Researcher: What is the target, and where does the antibody sit on it?

Modeller: It is a bacterial nucleoid-associated protein. The site spans two helices, strands and nearby loops, mixing hydrophobic and charged side chains. All structures and outcomes here are computed, and none has been checked by experiment.

Researcher: The target sequence is: MGLMDGLKQMGDLKKMRDQAMEVQKRLAGIKITVEHKGVIVVMTADQKIISISGDPSTGSTSSLQVGSGQVDLEKVTEAVNESLKQSQKVAAEEMKSLMGGMPGM

The starting antibody Fv, numbered sequentially along each chain, is: VH: EVQLVESGGGLVQPGGSLRLSCAASGFTVGNYGMHWVRQAPGKGLEWVAYILPVVSDTSYADSVKGRFTISADTSKNTAYLQMNSLRAEDTAVYYCARGLLGYDQGIDYWGQGTLVTVSS VL: DIQMTQSPSSLSASVGDRVTITCRASQSVYDALAWYQQKPGKAPKLLIYSASKLQSGVPSRFSGSRSGTDFTLTISSLQPEDFATYYCQQGIFYPRTFGQGTKVEIK

Structure prediction before any mutation:
Amino acid sequence: MGLMDGLKQMGDLKKMRDQAMEVQKRLAGIKITVEHKGVIVVMTADQKIISISGDPSTGSTSSLQVGSGQVDLEKVTEAVNESLKQSQKVAAEEMKSLMGGMPGM
Amino acid sequence: EVQLVESGGGLVQPGGSLRLSCAASGFTVGNYGMHWVRQAPGKGLEWVAYILPVVSDTSYADSVKGRFTISADTSKNTAYLQMNSLRAEDTAVYYCARGLLGYDQGIDYWGQGTLVTVSS
Amino acid sequence: DIQMTQSPSSLSASVGDRVTITCRASQSVYDALAWYQQKPGKAPKLLIYSASKLQSGVPSRFSGSRSGTDFTLTISSLQPEDFATYYCQQGIFYPRTFGQGTKVEIK
Repeated sequence: MGLMDGLKQMGDLKKMRDQAMEVQKRLAGIKITVEHKGVIVVMTADQKIISISGDPSTGSTSSLQVGSGQVDLEKVTEAVNESLKQSQKVAAEEMKSLMGGMPGM
Repeated sequence: EVQLVESGGGLVQPGGSLRLSCAASGFTVGNYGMHWVRQAPGKGLEWVAYILPVVSDTSYADSVKGRFTISADTSKNTAYLQMNSLRAEDTAVYYCARGLLGYDQGIDYWGQGTLVTVSS
Repeated sequence: DIQMTQSPSSLSASVGDRVTITCRASQSVYDALAWYQQKPGKAPKLLIYSASKLQSGVPSRFSGSRSGTDFTLTISSLQPEDFATYYCQQGIFYPRTFGQGTKVEIK
């Protein structure tokens, strides 16, 4: 690979990186709210958890607790996984659009 | 059954104020994005404001920034729109609306609207 | 701000006709596109969300599709109750933005 070919490859890689960073900024601005079995998760589309709480309409503490008063970690896990699934759907759409725009893809 | 009932509309002079209320039933306001959307007589729909109460996230149309404030009282299951410095162009039917869950894709329930008339 | 350009502004059609309304976003809004029906003096009603998903209780003659930033609402066989104004709306970025509306009238 000659020097001029190497410089062109570096320019193409920088362009792809800049596009990926713009996608990341868009994803960070998108909030996703999930309610699952009385657990509320707010997450960004770049998969940052903003909050986890109980549903006020179901008595929020009872929604997060098991019968002994302990936090119901299984419900929390399920709610977080549902939030990730929806976040990944938005991110996958961005990746599909980015891949479809690349030469030779 | 999901219901949204707006109140507080009426006739007001330019520069005046009104507070709109949106009483919700059949769901918890705190869990959903809540919107105000307006429609001037004979015109299309214009989004006005949004709140996601659980994280106190708000957004406003440029046409109302600095004049309108959206809020929610989750203990009363009610959203509000405080409208200050009203202008003739604010004359519209104001709808309260509930956003879909997920990545906030749209509005699944609308109230029947409350008319605000700003006139000398 | 994302502009939603809806076409046509109005159309005349007969019962039984296939009706197509288009909506173009000025940039990608993913599949976060909703279609609403509004009759005079009434609140809008959600028909389609996520570009192609039918809201509960909406007749199957309504369908939505997406090609990039172009979105289509189709009514396969127009019924008397379908004469209304239709709006698209992008539901992912703020400010939320609506198309200007399409009035469907009886021919």

What does light Y30F do?

Modeller: Computed binding is about level. In CDR-L1, Tyr30 lies against target Ile30, Val90, Glu93 and Glu94, hydrogen bonding to Glu94. Phenylalanine loses that bond and the Glu93 contact, while heavy Leu52 and light Ser28 gain contacts. The hydroxyl seems dispensable, but the starting design remains the current lead.

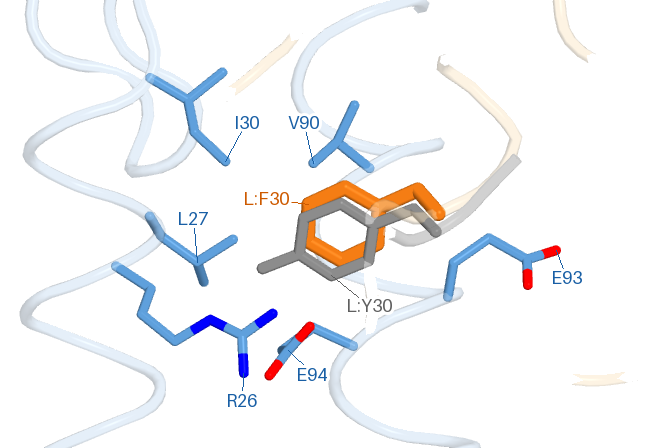
Light Y30F near target Ile30, Val90, Glu93 and Glu94, with the old side chain gray, the new one orange and target residues blue. Dashes in these pictures mark polar contacts in a single prediction; some don't hold up in repeat predictions, and the text doesn't count them.

Researcher: And heavy L52K, in CDR-H2?

Modeller: It is predicted to bind worse. Leucine only grazes target Thr33 and Val42, whereas lysine contacts Thr33 and hydrogen bonds to it. That bond may not repay the cost of putting a charge beside a hydrophobic patch.

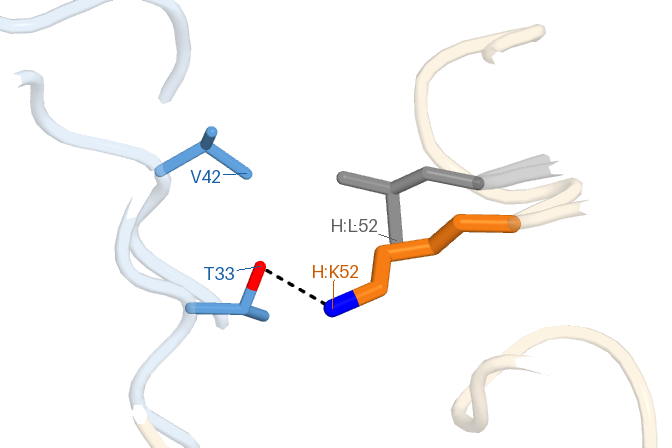
Heavy L52K with target Thr33 and Val42.

Researcher: What about heavy G102L, in CDR-H3?

Modeller: Computed binding goes down sharply. Gly102 makes a backbone-to-backbone hydrogen bond with Thr33 on a target strand, and the leucine variant cannot be placed reliably. Glycine's small size or flexibility probably eases that close approach.

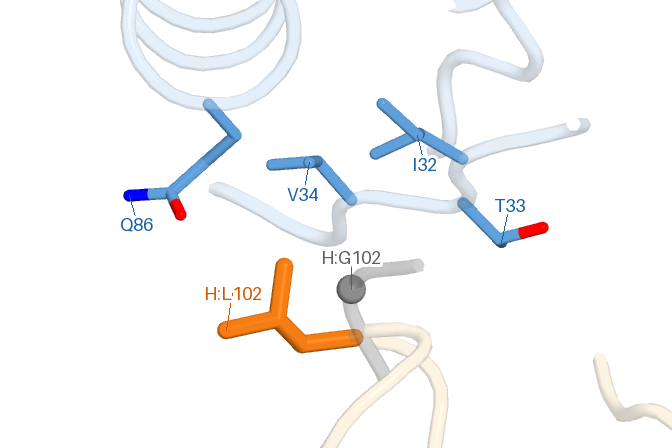
Heavy G102L with target Ile32, Thr33, Val34 and Gln86.

Researcher: How does heavy D108E fare?

Modeller: Predicted binding hardly changes. Neither acid makes lasting contact with the target from this CDR-H3 position. Heavy Asn31 loses its hydrogen bond to target Asp55, at no evident cost.

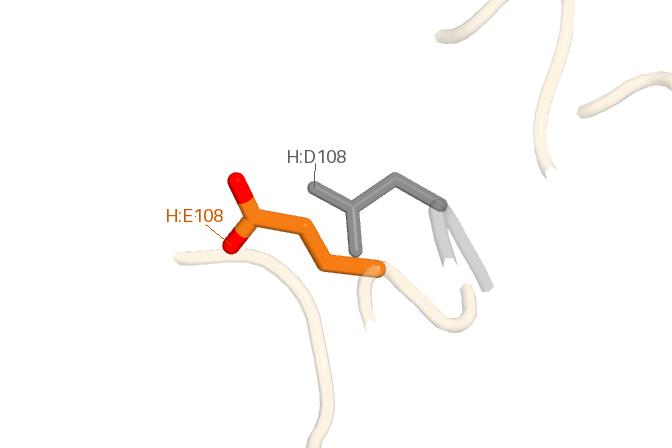
Heavy D108E, with no target residue close enough to draw.

Researcher: Suppose a step combines heavy G102R and light I92V?

Modeller: The pair is a poorer predicted binder. Before, Gly102 bonds to target Thr33, and Ile92 in CDR-L3 rests on target Ile30. Afterwards the pose is too uncertain to read, and this step alone cannot separate the mutations.

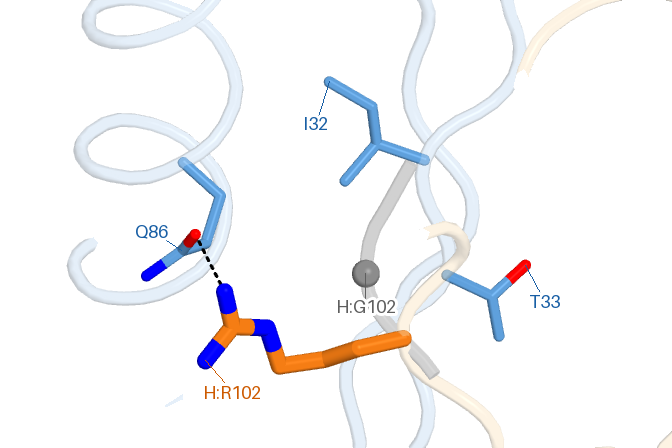
Heavy G102R with target Ile32, Thr33 and Gln86.

Researcher: And light Y30G with light I92F?

Modeller: That is predicted to bind far worse, with no dependable pose. Both original residues touch target Ile30. Removing the ring that also covers Val90 could hurt, as could crowding from the new phenylalanine.

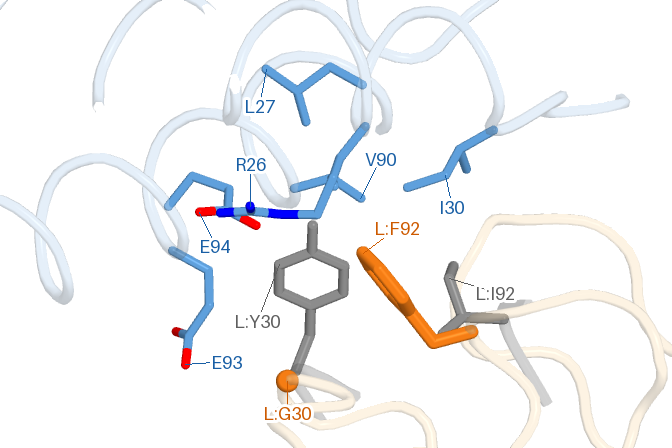
Light Y30G and I92F laid onto the earlier design's pose, near target Ile30, Val90, Glu93 and Glu94.

Researcher: What does light I92V do alone?

Modeller: It is a better predicted binder and becomes the current lead. Valine keeps the hydrophobic contact with target Ile30, and light Ser28 gains a hydrogen bond to target Glu93. The shorter side chain may let the light chain settle more comfortably. This also suggests that arginine caused the loss when paired with it.

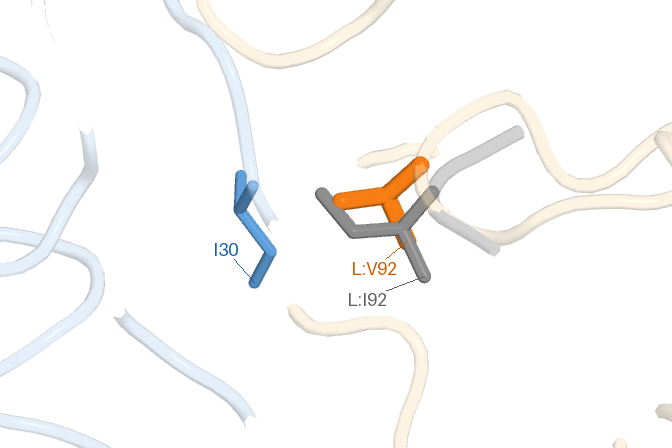
Light I92V with target Ile30.

Researcher: What happens with light Y30H?

Modeller: Computed binding goes down. Histidine keeps the Glu94 hydrogen bond but loses target Ile30 and Val90. Heavy Tyr103 also loses its hold on target Ile32 and Gln86, and heavy Gln105 its bond to the target Lys31 backbone. Given the phenylalanine result, hydrophobic coverage appears to matter more than the bond.

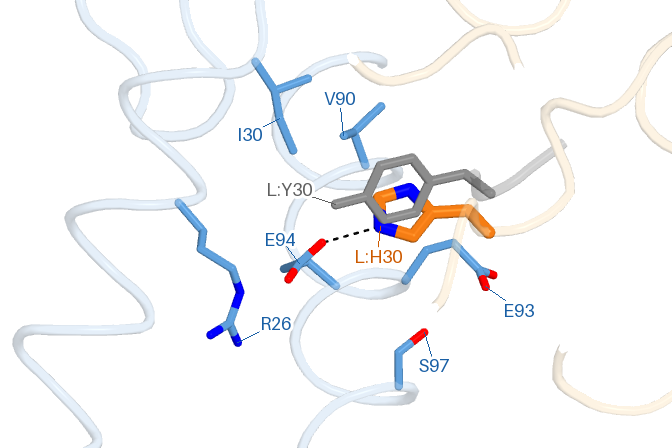
Light Y30H with target Ile30, Val90, Glu93 and Glu94.

Researcher: And heavy L101Y, in CDR-H3?

Modeller: It is predicted to bind about equally well, so leucine stays. Leucine lies on target Thr33 and Glu35, and tyrosine also reaches Val34 and Ile40. There seems to be room for a ring, but no reward.

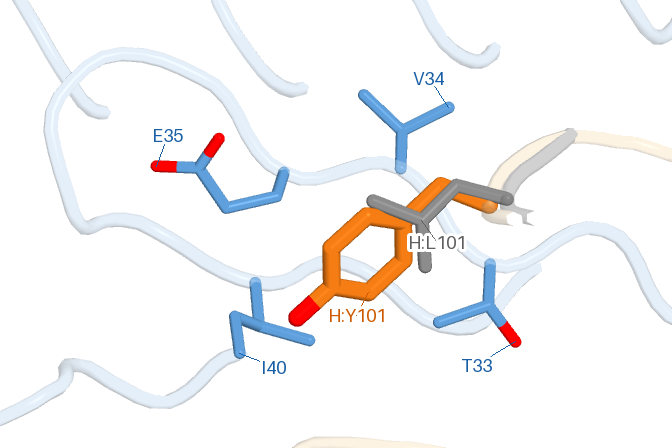
Heavy L101Y with target Thr33, Val34, Glu35 and Ile40.

Researcher: How about heavy G102S with light F93M?

Modeller: Together they make a much poorer predicted binder, with no trustworthy placement. Gly102 bonds to the target Thr33 backbone, and Phe93 in CDR-L3 presses against target Arg26 and Ile30. Losing either the flexible glycine or the flat ring could be responsible.

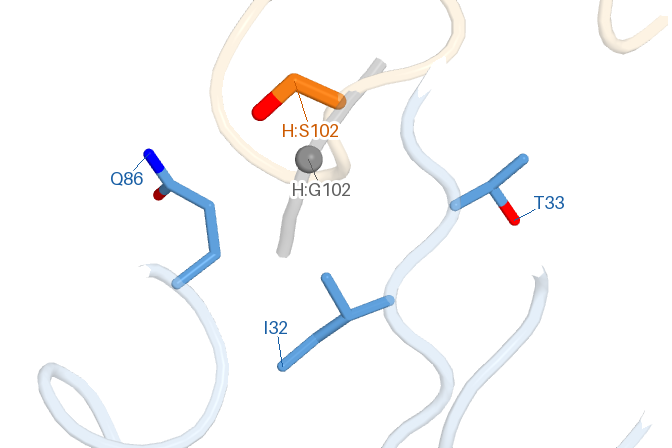
Heavy G102S with target Ile32, Thr33 and Gln86.

Researcher: What of heavy Y103E?

Modeller: Computed binding drops steeply, and the pose becomes uncertain. Tyr103, in CDR-H3, packs against target Ile32 and Val90 and makes a hydrogen bond with Gln86 involving backbone. A charged carboxylate probably suits that hydrophobic surface poorly, even with target Lys89 nearby.

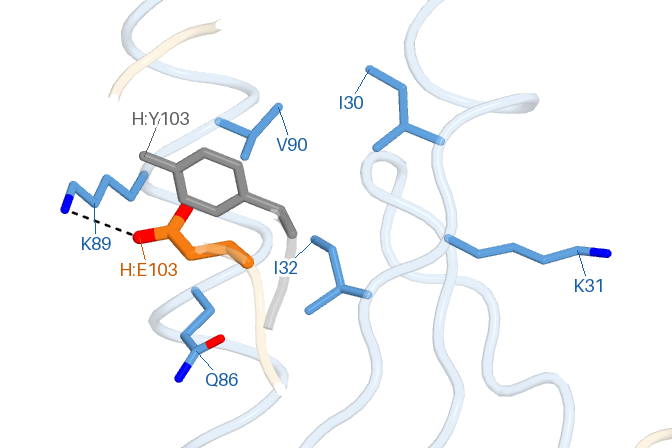
Heavy Y103E with target Ile32, Gln86, Lys89 and Val90.

Researcher: And heavy G106A with light Y94N?

Modeller: This variant is predicted to bind better, and both mutations join the current lead. Neither position, in CDR-H3 and CDR-L3 respectively, steadily touches the target before or after. Heavy Tyr103 gains packing against target Gln86 and Lys89, while the hydrogen bonds from heavy Gln105 and light Ser28 disappear. An indirect effect on loop shape is plausible, but neither mutation can be credited alone.

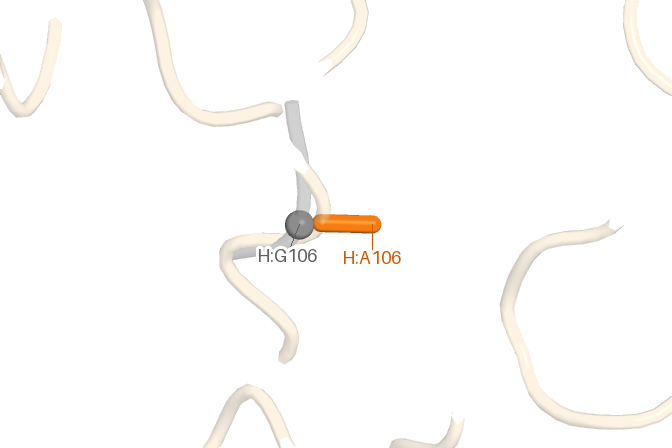
Heavy G106A, with no target residue near enough to show.

Researcher: What does heavy Y103L give?

Modeller: A poorer predicted binder. Leucine keeps target Ile32 and Val90 but gives up Gln86 and Lys89, despite gains at heavy Thr28 and light Ser28. Hydrophobicity seems to do only part of the job, with tyrosine's longer reach supplying the rest.

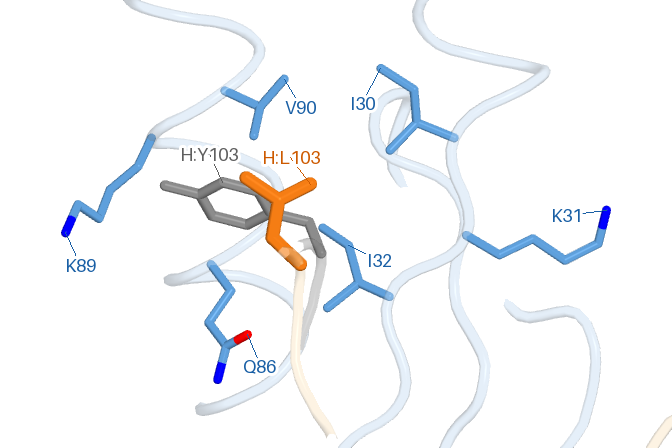
Heavy Y103L with target Ile32, Gln86, Lys89 and Val90.

Researcher: And heavy L52K with heavy L101F?

Modeller: Computed binding goes down a long way, leaving no reliable pose. In the current lead, Leu52 touches target Val42, and Leu101 touches Thr33 and Glu35. Lysine is suspect because it hurt alone, while tyrosine was tolerated at 101, but phenylalanine's share is unknown.

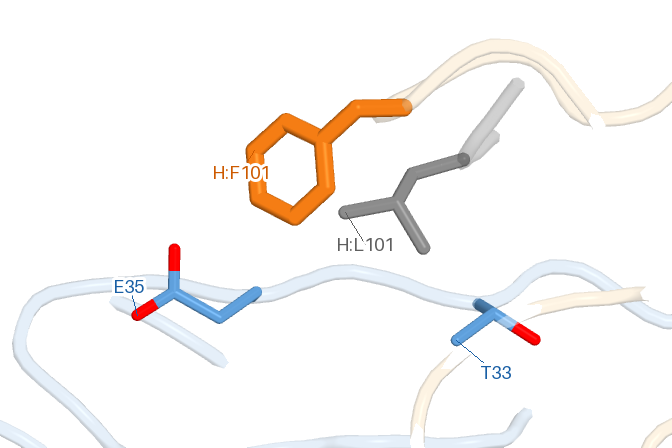
Heavy L101F laid onto the earlier design's pose, with target Thr33 and Glu35.

Researcher: How does heavy V54I compare?

Modeller: Predicted binding is much the same. In CDR-H2, valine just brushes target Val42, Ser51 and Ser53. Isoleucine packs against Ile40, but heavy Leu52 loses Val42, so the changes may cancel. Valine stays.

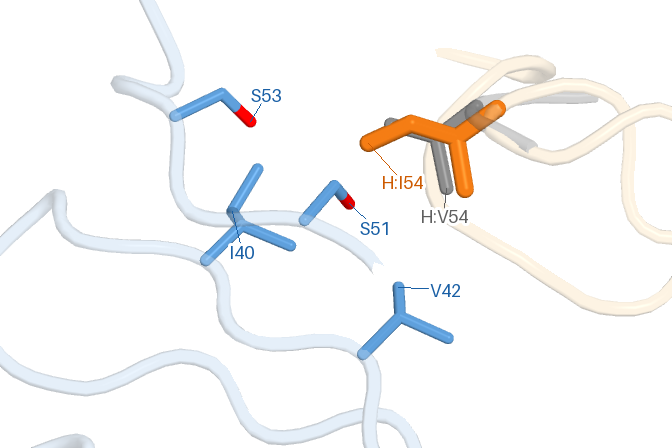
Heavy V54I with target Ile40, Val42, Ser51 and Ser53.

Researcher: And heavy V29L, in CDR-H1?

Modeller: Computed binding holds steady, and the current lead stands. Neither side chain has a persistent target contact, which fits a conservative swap making little difference.

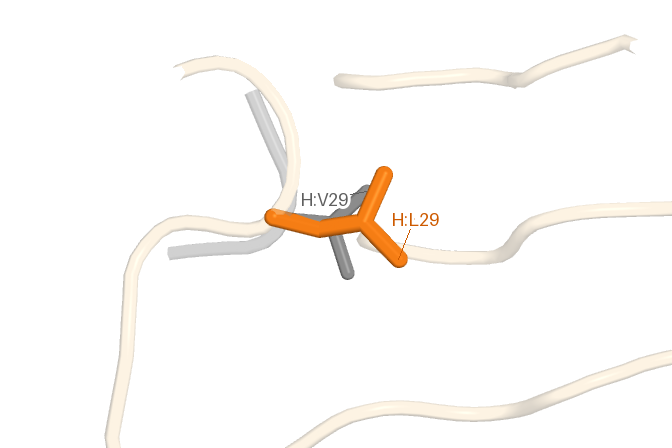
Heavy V29L, with no target residue within drawing range.

Researcher: What about heavy G102H?

Modeller: It is predicted to bind worse. Histidine preserves the backbone bond to target Thr33 and adds contact with Gln86, but light Phe93 loses target Arg26. A side chain can evidently fit here, though perhaps only by shifting the rest of the interface.

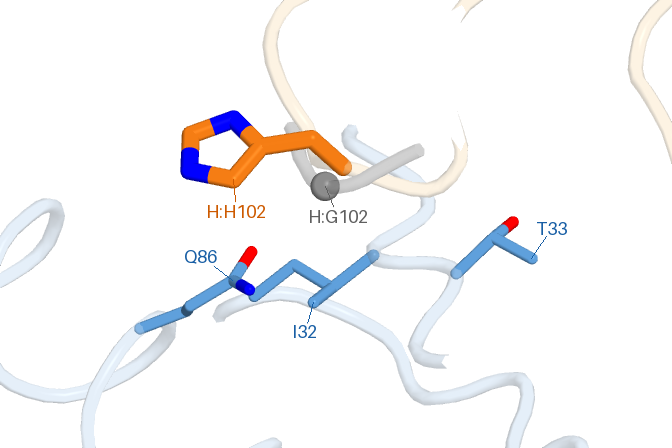
Heavy G102H with target Ile32, Thr33 and Gln86.

Researcher: Which design comes out best overall?

Modeller: The one carrying light I92V, heavy G106A and light Y94N. It is a far better predicted binder than the start, though its modelled interface is only moderately certain.

Its sequence is: VH: EVQLVESGGGLVQPGGSLRLSCAASGFTVGNYGMHWVRQAPGKGLEWVAYILPVVSDTSYADSVKGRFTISADTSKNTAYLQMNSLRAEDTAVYYCARGLLGYDQAIDYWGQGTLVTVSS VL: DIQMTQSPSSLSASVGDRVTITCRASQSVYDALAWYQQKPGKAPKLLIYSASKLQSGVPSRFSGSRSGTDFTLTISSLQPEDFATYYCQQGVFNPRTFGQGTKVEIK

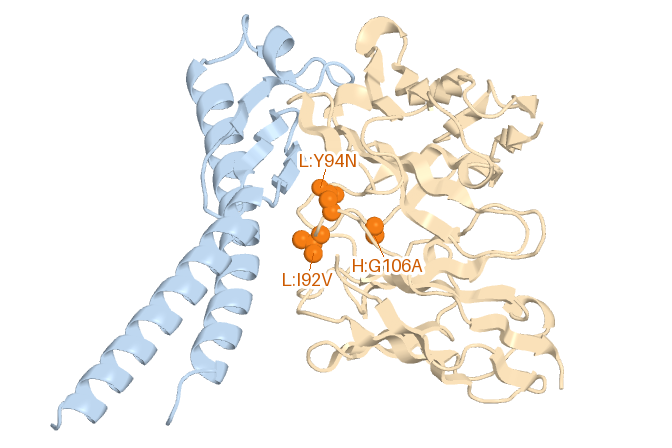
The final complex, with the target pale blue, the binder pale orange and side chains that differ from the start as orange spheres.

Researcher: So what does this target want from a binder?

Modeller: The predictions favor glycine at heavy 102, pairing with the target Thr33 backbone, and tyrosine at heavy 103, spanning Ile32, Gln86, Lys89 and Val90. Target Ile30 is best served by tyrosine or phenylalanine at light 30 and a compact valine at light 92, with light Phe93 alongside. Heavy 101 accepts leucine or tyrosine. Heavy Ala106 and light Asn94 are favored as a pair, without steady target contact.

The model also retains salt bridges from heavy Asp57, light Asp31 and light Arg66 to target Lys31, Lys89 and Glu93 respectively, along with heavy Asn31 on Ile40 and Asp55, and heavy Val55 on Val42 and Ile50. No step tests those positions.

The predictions argue against replacing heavy Gly102, putting lysine at heavy 52 or glutamate or leucine at heavy 103, and giving up hydrophobic coverage at light 30.